Q: The target is a carboxymuconolactone decarboxylase family protein from Actinomycetes.

Target sequence: MARLPEPDRSTFPQDLQDFLATIPEHKNFTMMSYSISTIEQYIRQGVAQYTGLELPARTRELVILTTAAVAQAEYEFVQHVPISESAGVDPEIREVIHRLEFDSPRLSAGDRAVVNFAAAVVRHPTVSDEVFDAVHAVLSNRETLEAMQVIGFYWSFGRVATVLQVEIEPAHGTAVVEASRMLGAARKEISEC

Starting minibinder: MKLTKEERDEKNLEAAAKALKLAKKAFEEDKDKFTYFMIQILVASFLSDINLLDEFIKRYGKK

This is the structural model for those sequences.
Amino acid sequence: MARLPEPDRSTFPQDLQDFLATIPEHKNFTMMSYSISTIEQYIRQGVAQYTGLELPARTRELVILTTAAVAQAEYEFVQHVPISESAGVDPEIREVIHRLEFDSPRLSAGDRAVVNFAAAVVRHPTVSDEVFDAVHAVLSNRETLEAMQVIGFYWSFGRVATVLQVEIEPAHGTAVVEASRMLGAARKEISEC
Amino acid sequence: MKLTKEERDEKNLEAAAKALKLAKKAFEEDKDKFTYFMIQILVASFLSDINLLDEFIKRYGKK
């Protein structure tokens, strides 16, 4: 049971009601819609991260999963299981991140640099030169900034869910799982050629 | 056996189209807007990551 009741959408400005009708109901976004002046831009920012970033989708998902795991935001982590699968994150890597096993030999040097960076950003107000230099060796200037903004976005999304005890969504339907596996397999097949 | 760029692009466009068919079918059968939205995001992210989003839209049309 969430700590706040769901907001009364009938009191929202009509433009906001119209916008929310274009997307499916999502428990955490519903909760966040108490902030009537910002929720539309927040959702649009979230969607834009899937189509406009220089940061590759796989790297984005490593960053998001790490942010969720370190912040103990299980709602957010679960939401990103199929998304990360479609982006080519292996279940084994996802499990390593979920358990906070950032020294695991299963992480490549590049993946570890990204994961260590995201973990440090979530945990501390800054990162060491060593952590920054390691991630900047594998990310461009733009990608590095984009990763930081993804971390902030998903930290705030996850914290709403954890502080307000927003109920985890039902398991994803079989169509989402099938699509995720199909797209993930397509990426891996191409990479291995 | 290496795929050419054209062969890879065709396979990826076909995978995206198949994923959207799964979304459409699930929505038509179960009225599940969440599944439809999620698969659209997955497909958009997949195509954008490999620079095929514009080509997909041009070829398959948008509704």

A: All structures and binding outcomes here are computed, with no measured affinities behind them.

Q: What does L22P/M38S do to the starting binder?

A: Predicted affinity is about unchanged, so the start remains the reference. In the binder's first helix, Leu22 rests against target Glu178 and Ala179, whereas proline only grazes Ala175. In its second helix, Ser38 keeps methionine's contact with target Val176 but loses Ile83. New contacts from binder Asn12 and Lys33 may compensate.

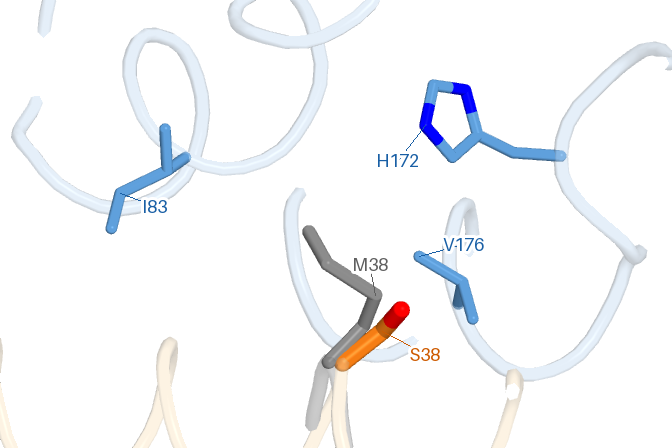
M38S near target Ile83, His172 and Val176, with the old side chain gray, the new one orange and target residues blue. The close-ups each come from a single predicted structure, whose polar contacts are dashed; the text counts only contacts that most of the models share.

Q: And A15F/A16K/A19Y/F34M?

A: The modelled interaction is about as strong, in a shifted pose. Binder Phe15 and Lys16 make no lasting target contact. Tyr19 trades target Leu183 for Ala186, Ile190 and a hydrogen bond to Glu189, while Met34 keeps the target's Pro24 and His26 but loses His172. Gains and losses seem to cancel.

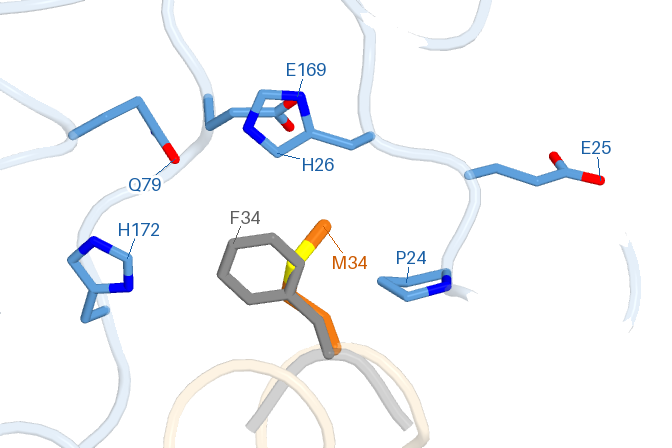
F34M beside target Pro24, His26 and His172.

Q: How does A16G/A19P/A44M/D49A fare?

A: It is predicted to bind far worse, with no reliable placement on the target. Glycine and proline could destabilize the first helix where it faces target Leu183. Alanine also cannot form the salt bridge from binder Asp49, in the loop after the second helix, to target Arg187.

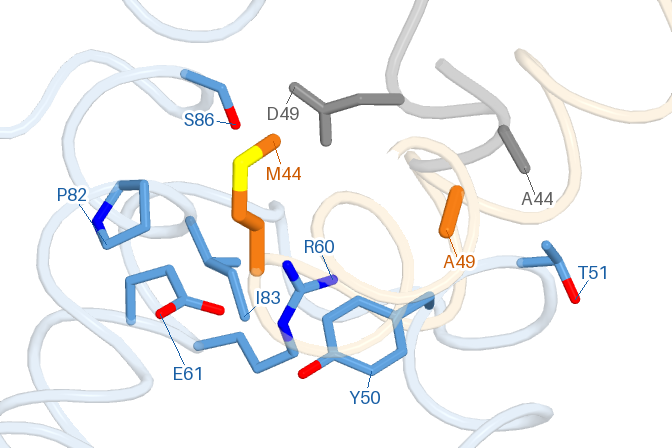
A44M/D49A overlaid on the reference pose, near target Tyr50, Thr51 and Arg60.

Q: What about K33W/D49W?

A: Predicted affinity decreases sharply, and the binding mode is uncertain. Binder Lys33 only brushes target Pro24, but Asp49 pairs with target Arg187 and hydrogen-bonds to the Ala57 backbone. Losing that carboxylate is a plausible cause, though neither mutant isolates it.

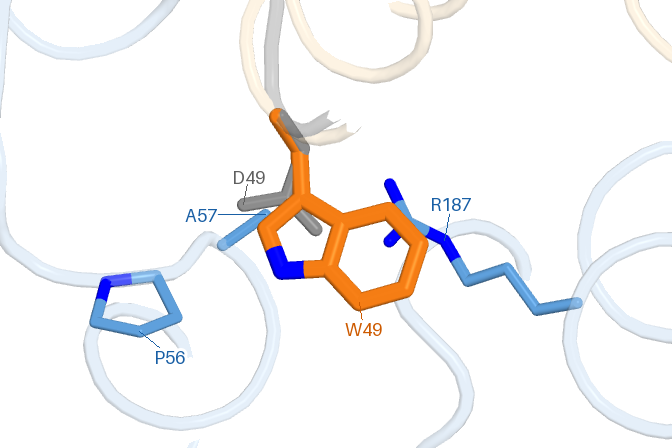
D49W overlaid on the reference pose, near target Pro56, Ala57 and Arg187.

Q: What happens with K2R/A19S/K33Y/F37I?

A: The modelled interaction gets much weaker. Binder Arg2 and Tyr33 gain hydrogen bonds to the target backbone at Glu192 and Thr22. However, Ser19 loosens the contact with target Leu183, and Ile37 holds Pro24 without phenylalanine's reach to Ile23. The lost nonpolar packing may outweigh the new bonds.

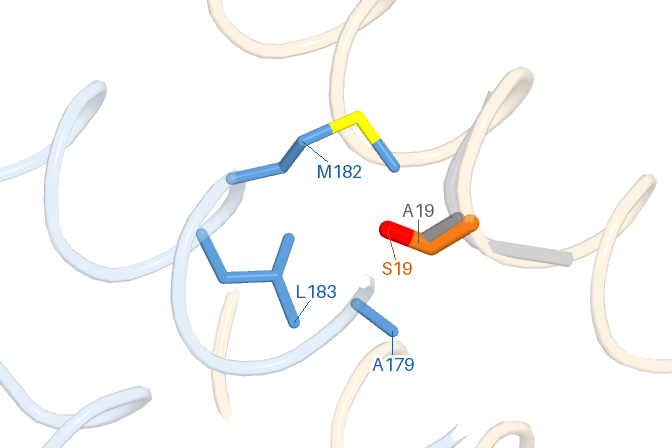
A19S facing target Ala179, Met182 and Leu183.

Q: And F34Y/S48G?

A: This mutant is predicted to bind better and becomes the reference. The two sites don't explain why: binder Tyr34 keeps only target Pro24, and Gly48 gives up serine's hydrogen bond to the target's Thr51 backbone. Binder Leu42 and Phe46 newly engage target Ser86, so a flexible glycine may let the second helix settle differently.

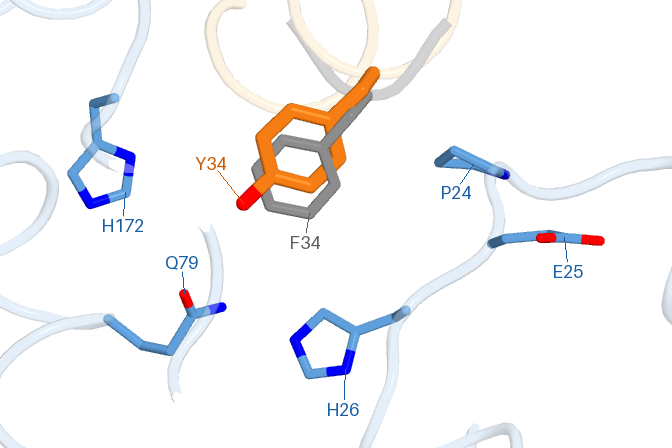
F34Y beside target Pro24, His26 and His172.

Q: What does L22I/L42M do to that reference?

A: Predicted affinity decreases. Binder Leu42, midway along the second helix, nestles among target Pro82, Ile83, Ser86, Ala179 and Ser180. Methionine loses Ala179 and the backbone hydrogen bond to Ser86. Binder Ile22 also leaves target Ala179, for Ala175, so either swap could contribute.

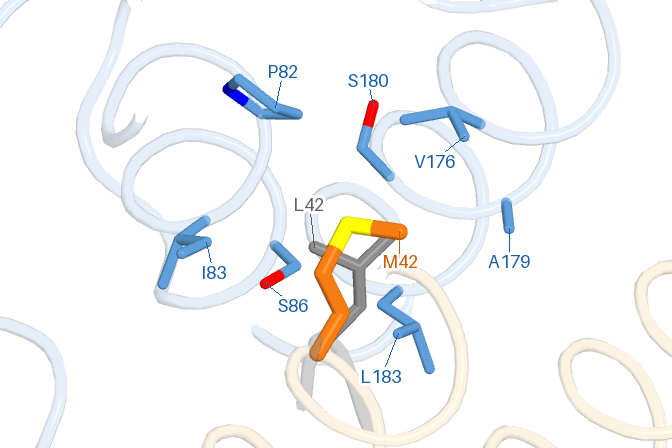
L42M among target Pro82, Ile83, Ser86 and Ala179.

Q: How about L3S/S45N?

A: It is a much poorer predicted binder. Near the binder's N-terminus, Ser3 loses leucine's contact with target Cys193. Asn45 preserves serine's hydrogen bond to target Arg60 but moves from Ala87 to Ala57. Binder Leu42 and Phe46 lose their bond and packing, respectively, with target Ser86, suggesting that the larger amide nudges the helix.

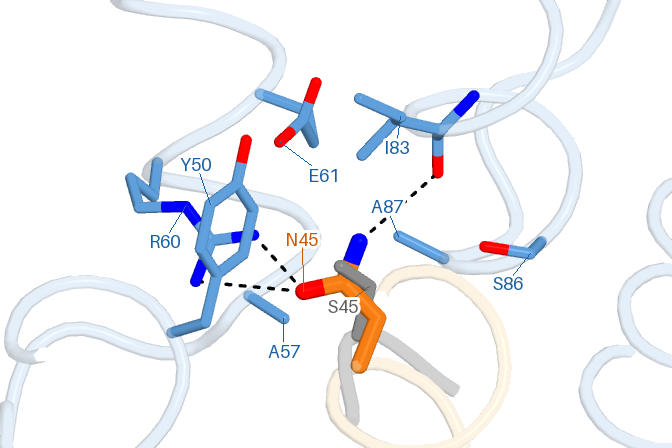
S45N near target Ala57, Arg60 and Ala87.

Q: And L22I/L42Y?

A: The pair is predicted to diminish binding greatly, leaving no dependable pose. Ile22 also appears in the milder L22I/L42M, which points to Tyr42. Its rigid ring probably fits poorly in leucine's space by target Pro82 and Ile83.

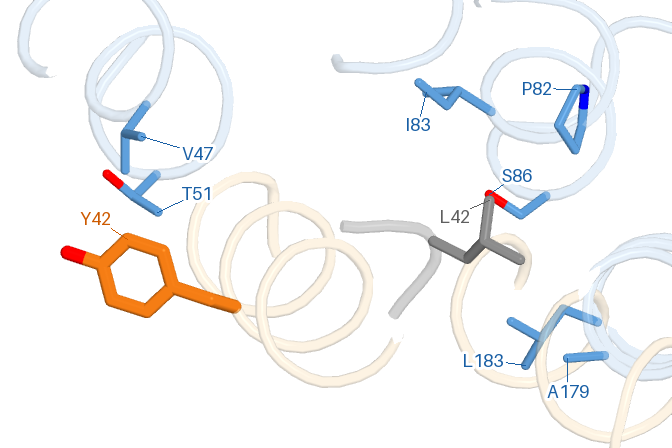
L42Y overlaid on the reference pose, among target Pro82, Ile83 and Ser86.

Q: What comes of Y34N/V43W/S45Y/F46E?

A: Predicted affinity decreases steeply, and the complex is poorly defined. Binder Phe46 normally lies against target Ser86, Leu183, Ala186 and Arg187, a largely nonpolar patch that glutamate would cover poorly. Tyr45 may crowd target Arg60, and the swaps by target Pro24 and Leu183, Asn34 and Trp43, could contribute too.

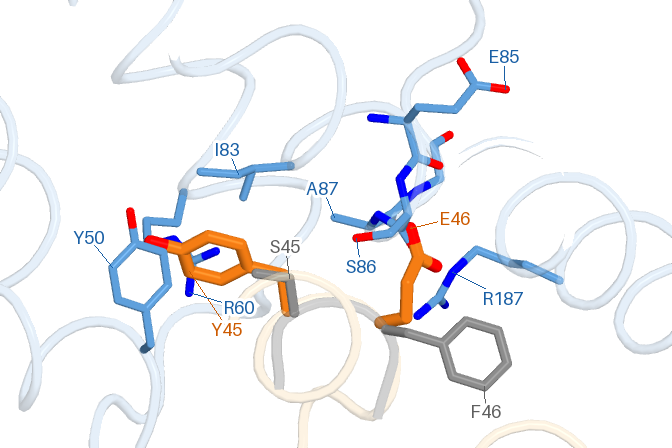
S45Y/F46E overlaid on the reference pose, near target Arg60, Ser86 and Arg187.

Q: What about A19L/F37W?

A: The modelled interaction gets weaker, although both side chains touch more. Binder Leu19 adds target Ala179 and Met182, and Trp37 adds His26. Meanwhile, binder Lys18 loses target Met182, and Ile39 loses Ala175 and Val176. The extra bulk may push these neighbors away.

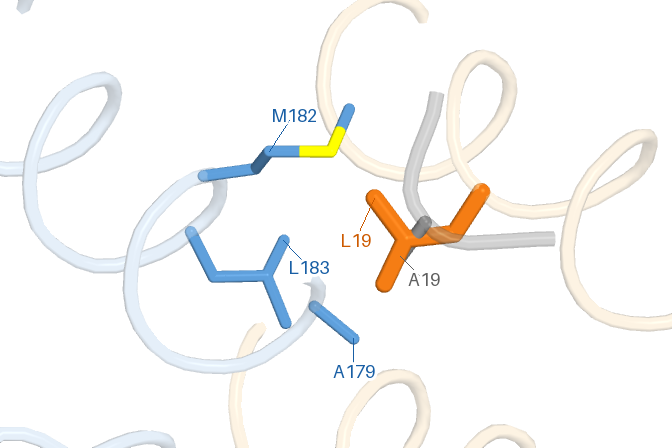
A19L facing target Ala179, Met182 and Leu183.

Q: How does S45N/G48F turn out?

A: It is predicted to bind much worse. Binder Asn45 hydrogen-bonds to target Arg60 and the Tyr50 backbone, and Phe48 meets Thr51 and Gly52. Yet binder Ile41 loses target Ile83, and Leu3 and Lys11 lose the target's C-terminal end. Both Asn45 mutants fare badly, which casts suspicion on that swap without isolating it.

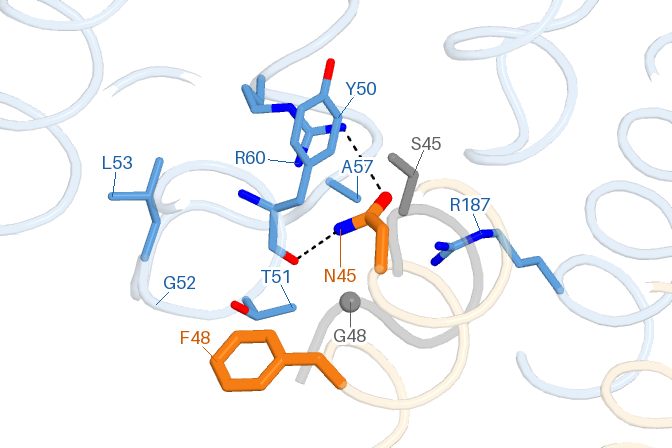
S45N/G48F near target Tyr50, Thr51, Gly52 and Arg60.

Q: And A16E/K33R/Y34E/F46W?

A: The modelled interaction gets far weaker, with no trustworthy arrangement. The swaps put charges by target Leu183 and Pro24, through binder Glu16 and Glu34, and alter Lys33, which bonds to the target's Ala21 backbone. Trp46 may also be too big for phenylalanine's patch.

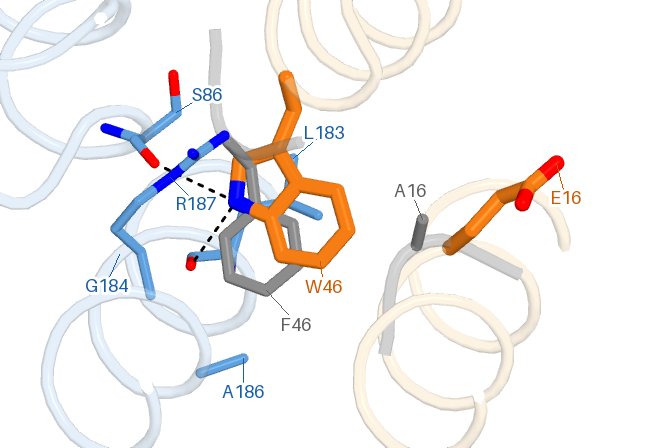
A16E/F46W overlaid on the reference pose, near target Leu183, Ala186 and Arg187.

Q: What does N12D/K18S/A19W/L42H do?

A: It is a far poorer predicted binder, lacking a credible pose. Binder His42 brings a polar ring to leucine's site, Trp19 may crowd target Leu183, and Ser18 is probably too short for lysine's contact with target Met182. Asp12 adds charge near target Ile190. Their effects cannot be separated.

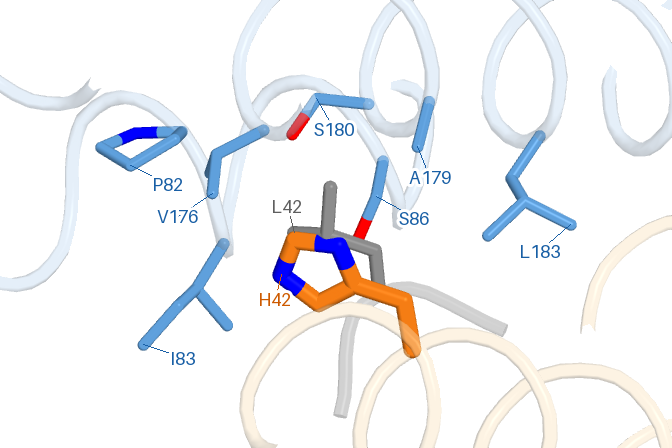
L42H overlaid on the reference pose, among target Pro82, Ile83 and Ala179.

Q: How about N12M/D30E/Q40L/L42M?

A: Predicted affinity holds roughly level, and the reference stays. Binder Met12 settles against target Ile190, which asparagine only grazes, while positions 30 and 40 remain off the interface. Here Met42 keeps all of leucine's contacts and adds target Val176, so methionine seems tolerable in some contexts.

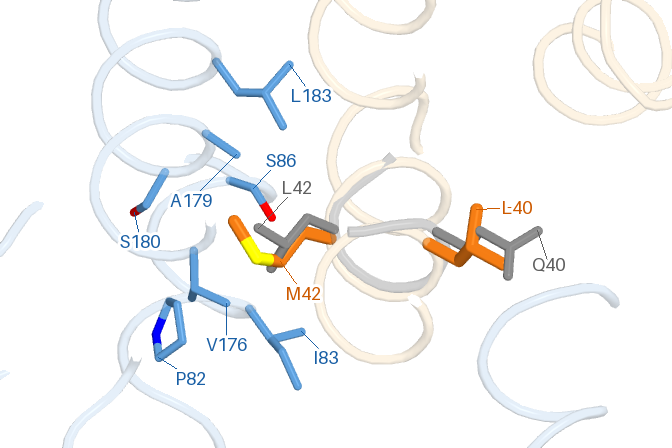
Q40L/L42M, with target Pro82, Ile83, Val176 and Ala179.

Q: And N12M/M38L/Q40M/I41T?

A: The combination is predicted to boost binding and becomes the reference. Binder Met12 again meets target Ile190, and Met40 stays clear of the target. Leu38 and Thr41 both release target Ile83, keeping Val176 and Tyr50 respectively. Binder Tyr34 now hydrogen-bonds to target His26, and Phe37 reaches Thr22, perhaps because the helix reseats. No single swap can be credited.

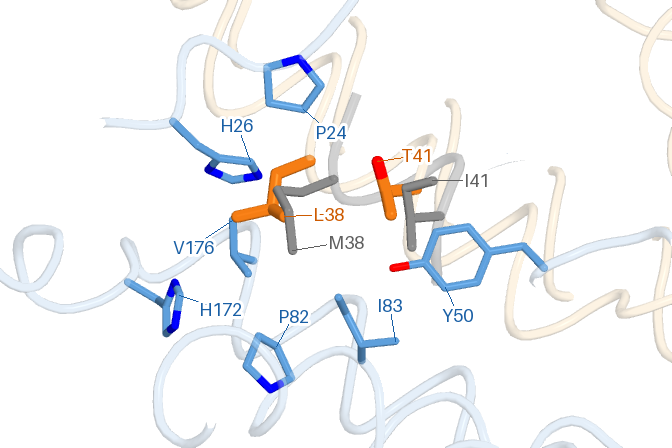
M38L/I41T near target Tyr50, Ile83 and Val176.

Q: Which design is best overall?

A: That last mutant, carrying N12M/F34Y/M38L/Q40M/I41T/S48G. It is predicted to bind far better than the start, with a confidently modelled interface.

Its sequence: MKLTKEERDEKMLEAAAKALKLAKKAFEEDKDKYTYFLIMTLVASFLGDINLLDEFIKRYGKK

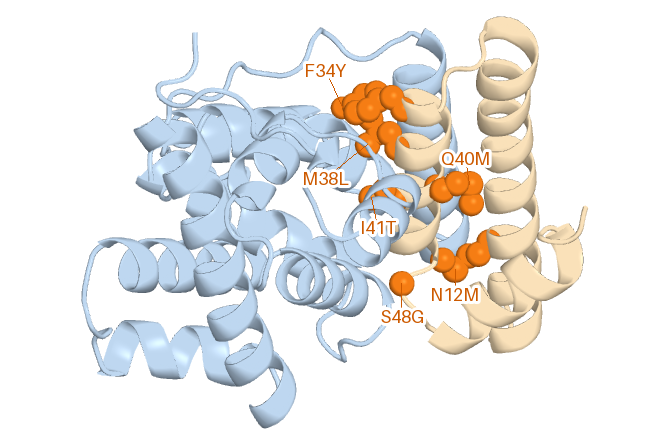
The final complex, with the target pale blue, the binder pale orange and the changed side chains as orange spheres.

Q: What does this target want from a binder?

A: The predictions favor a mostly nonpolar second helix: Leu42 against target Pro82 and Ile83, Phe46 over Leu183 and Ala186, and Leu38 and Ile39 by Val176. Aromatics at binder positions 34 and 37 suit the target's Pro24 loop, and a small Ser45 bonds to target Arg60, with glycine at binder position 48. In the first helix, the favored design has Met12 on target Ile190, a compact Ala19 on Leu183 and Leu22 by Ala179.

The predictions disfavor mutants with rings at binder position 42, larger residues at 45, or glutamate or tryptophan at 46. Replacing Asp49 also looks risky, although its salt bridge is absent from the final model. All these swaps come in combinations, so these preferences are inferences.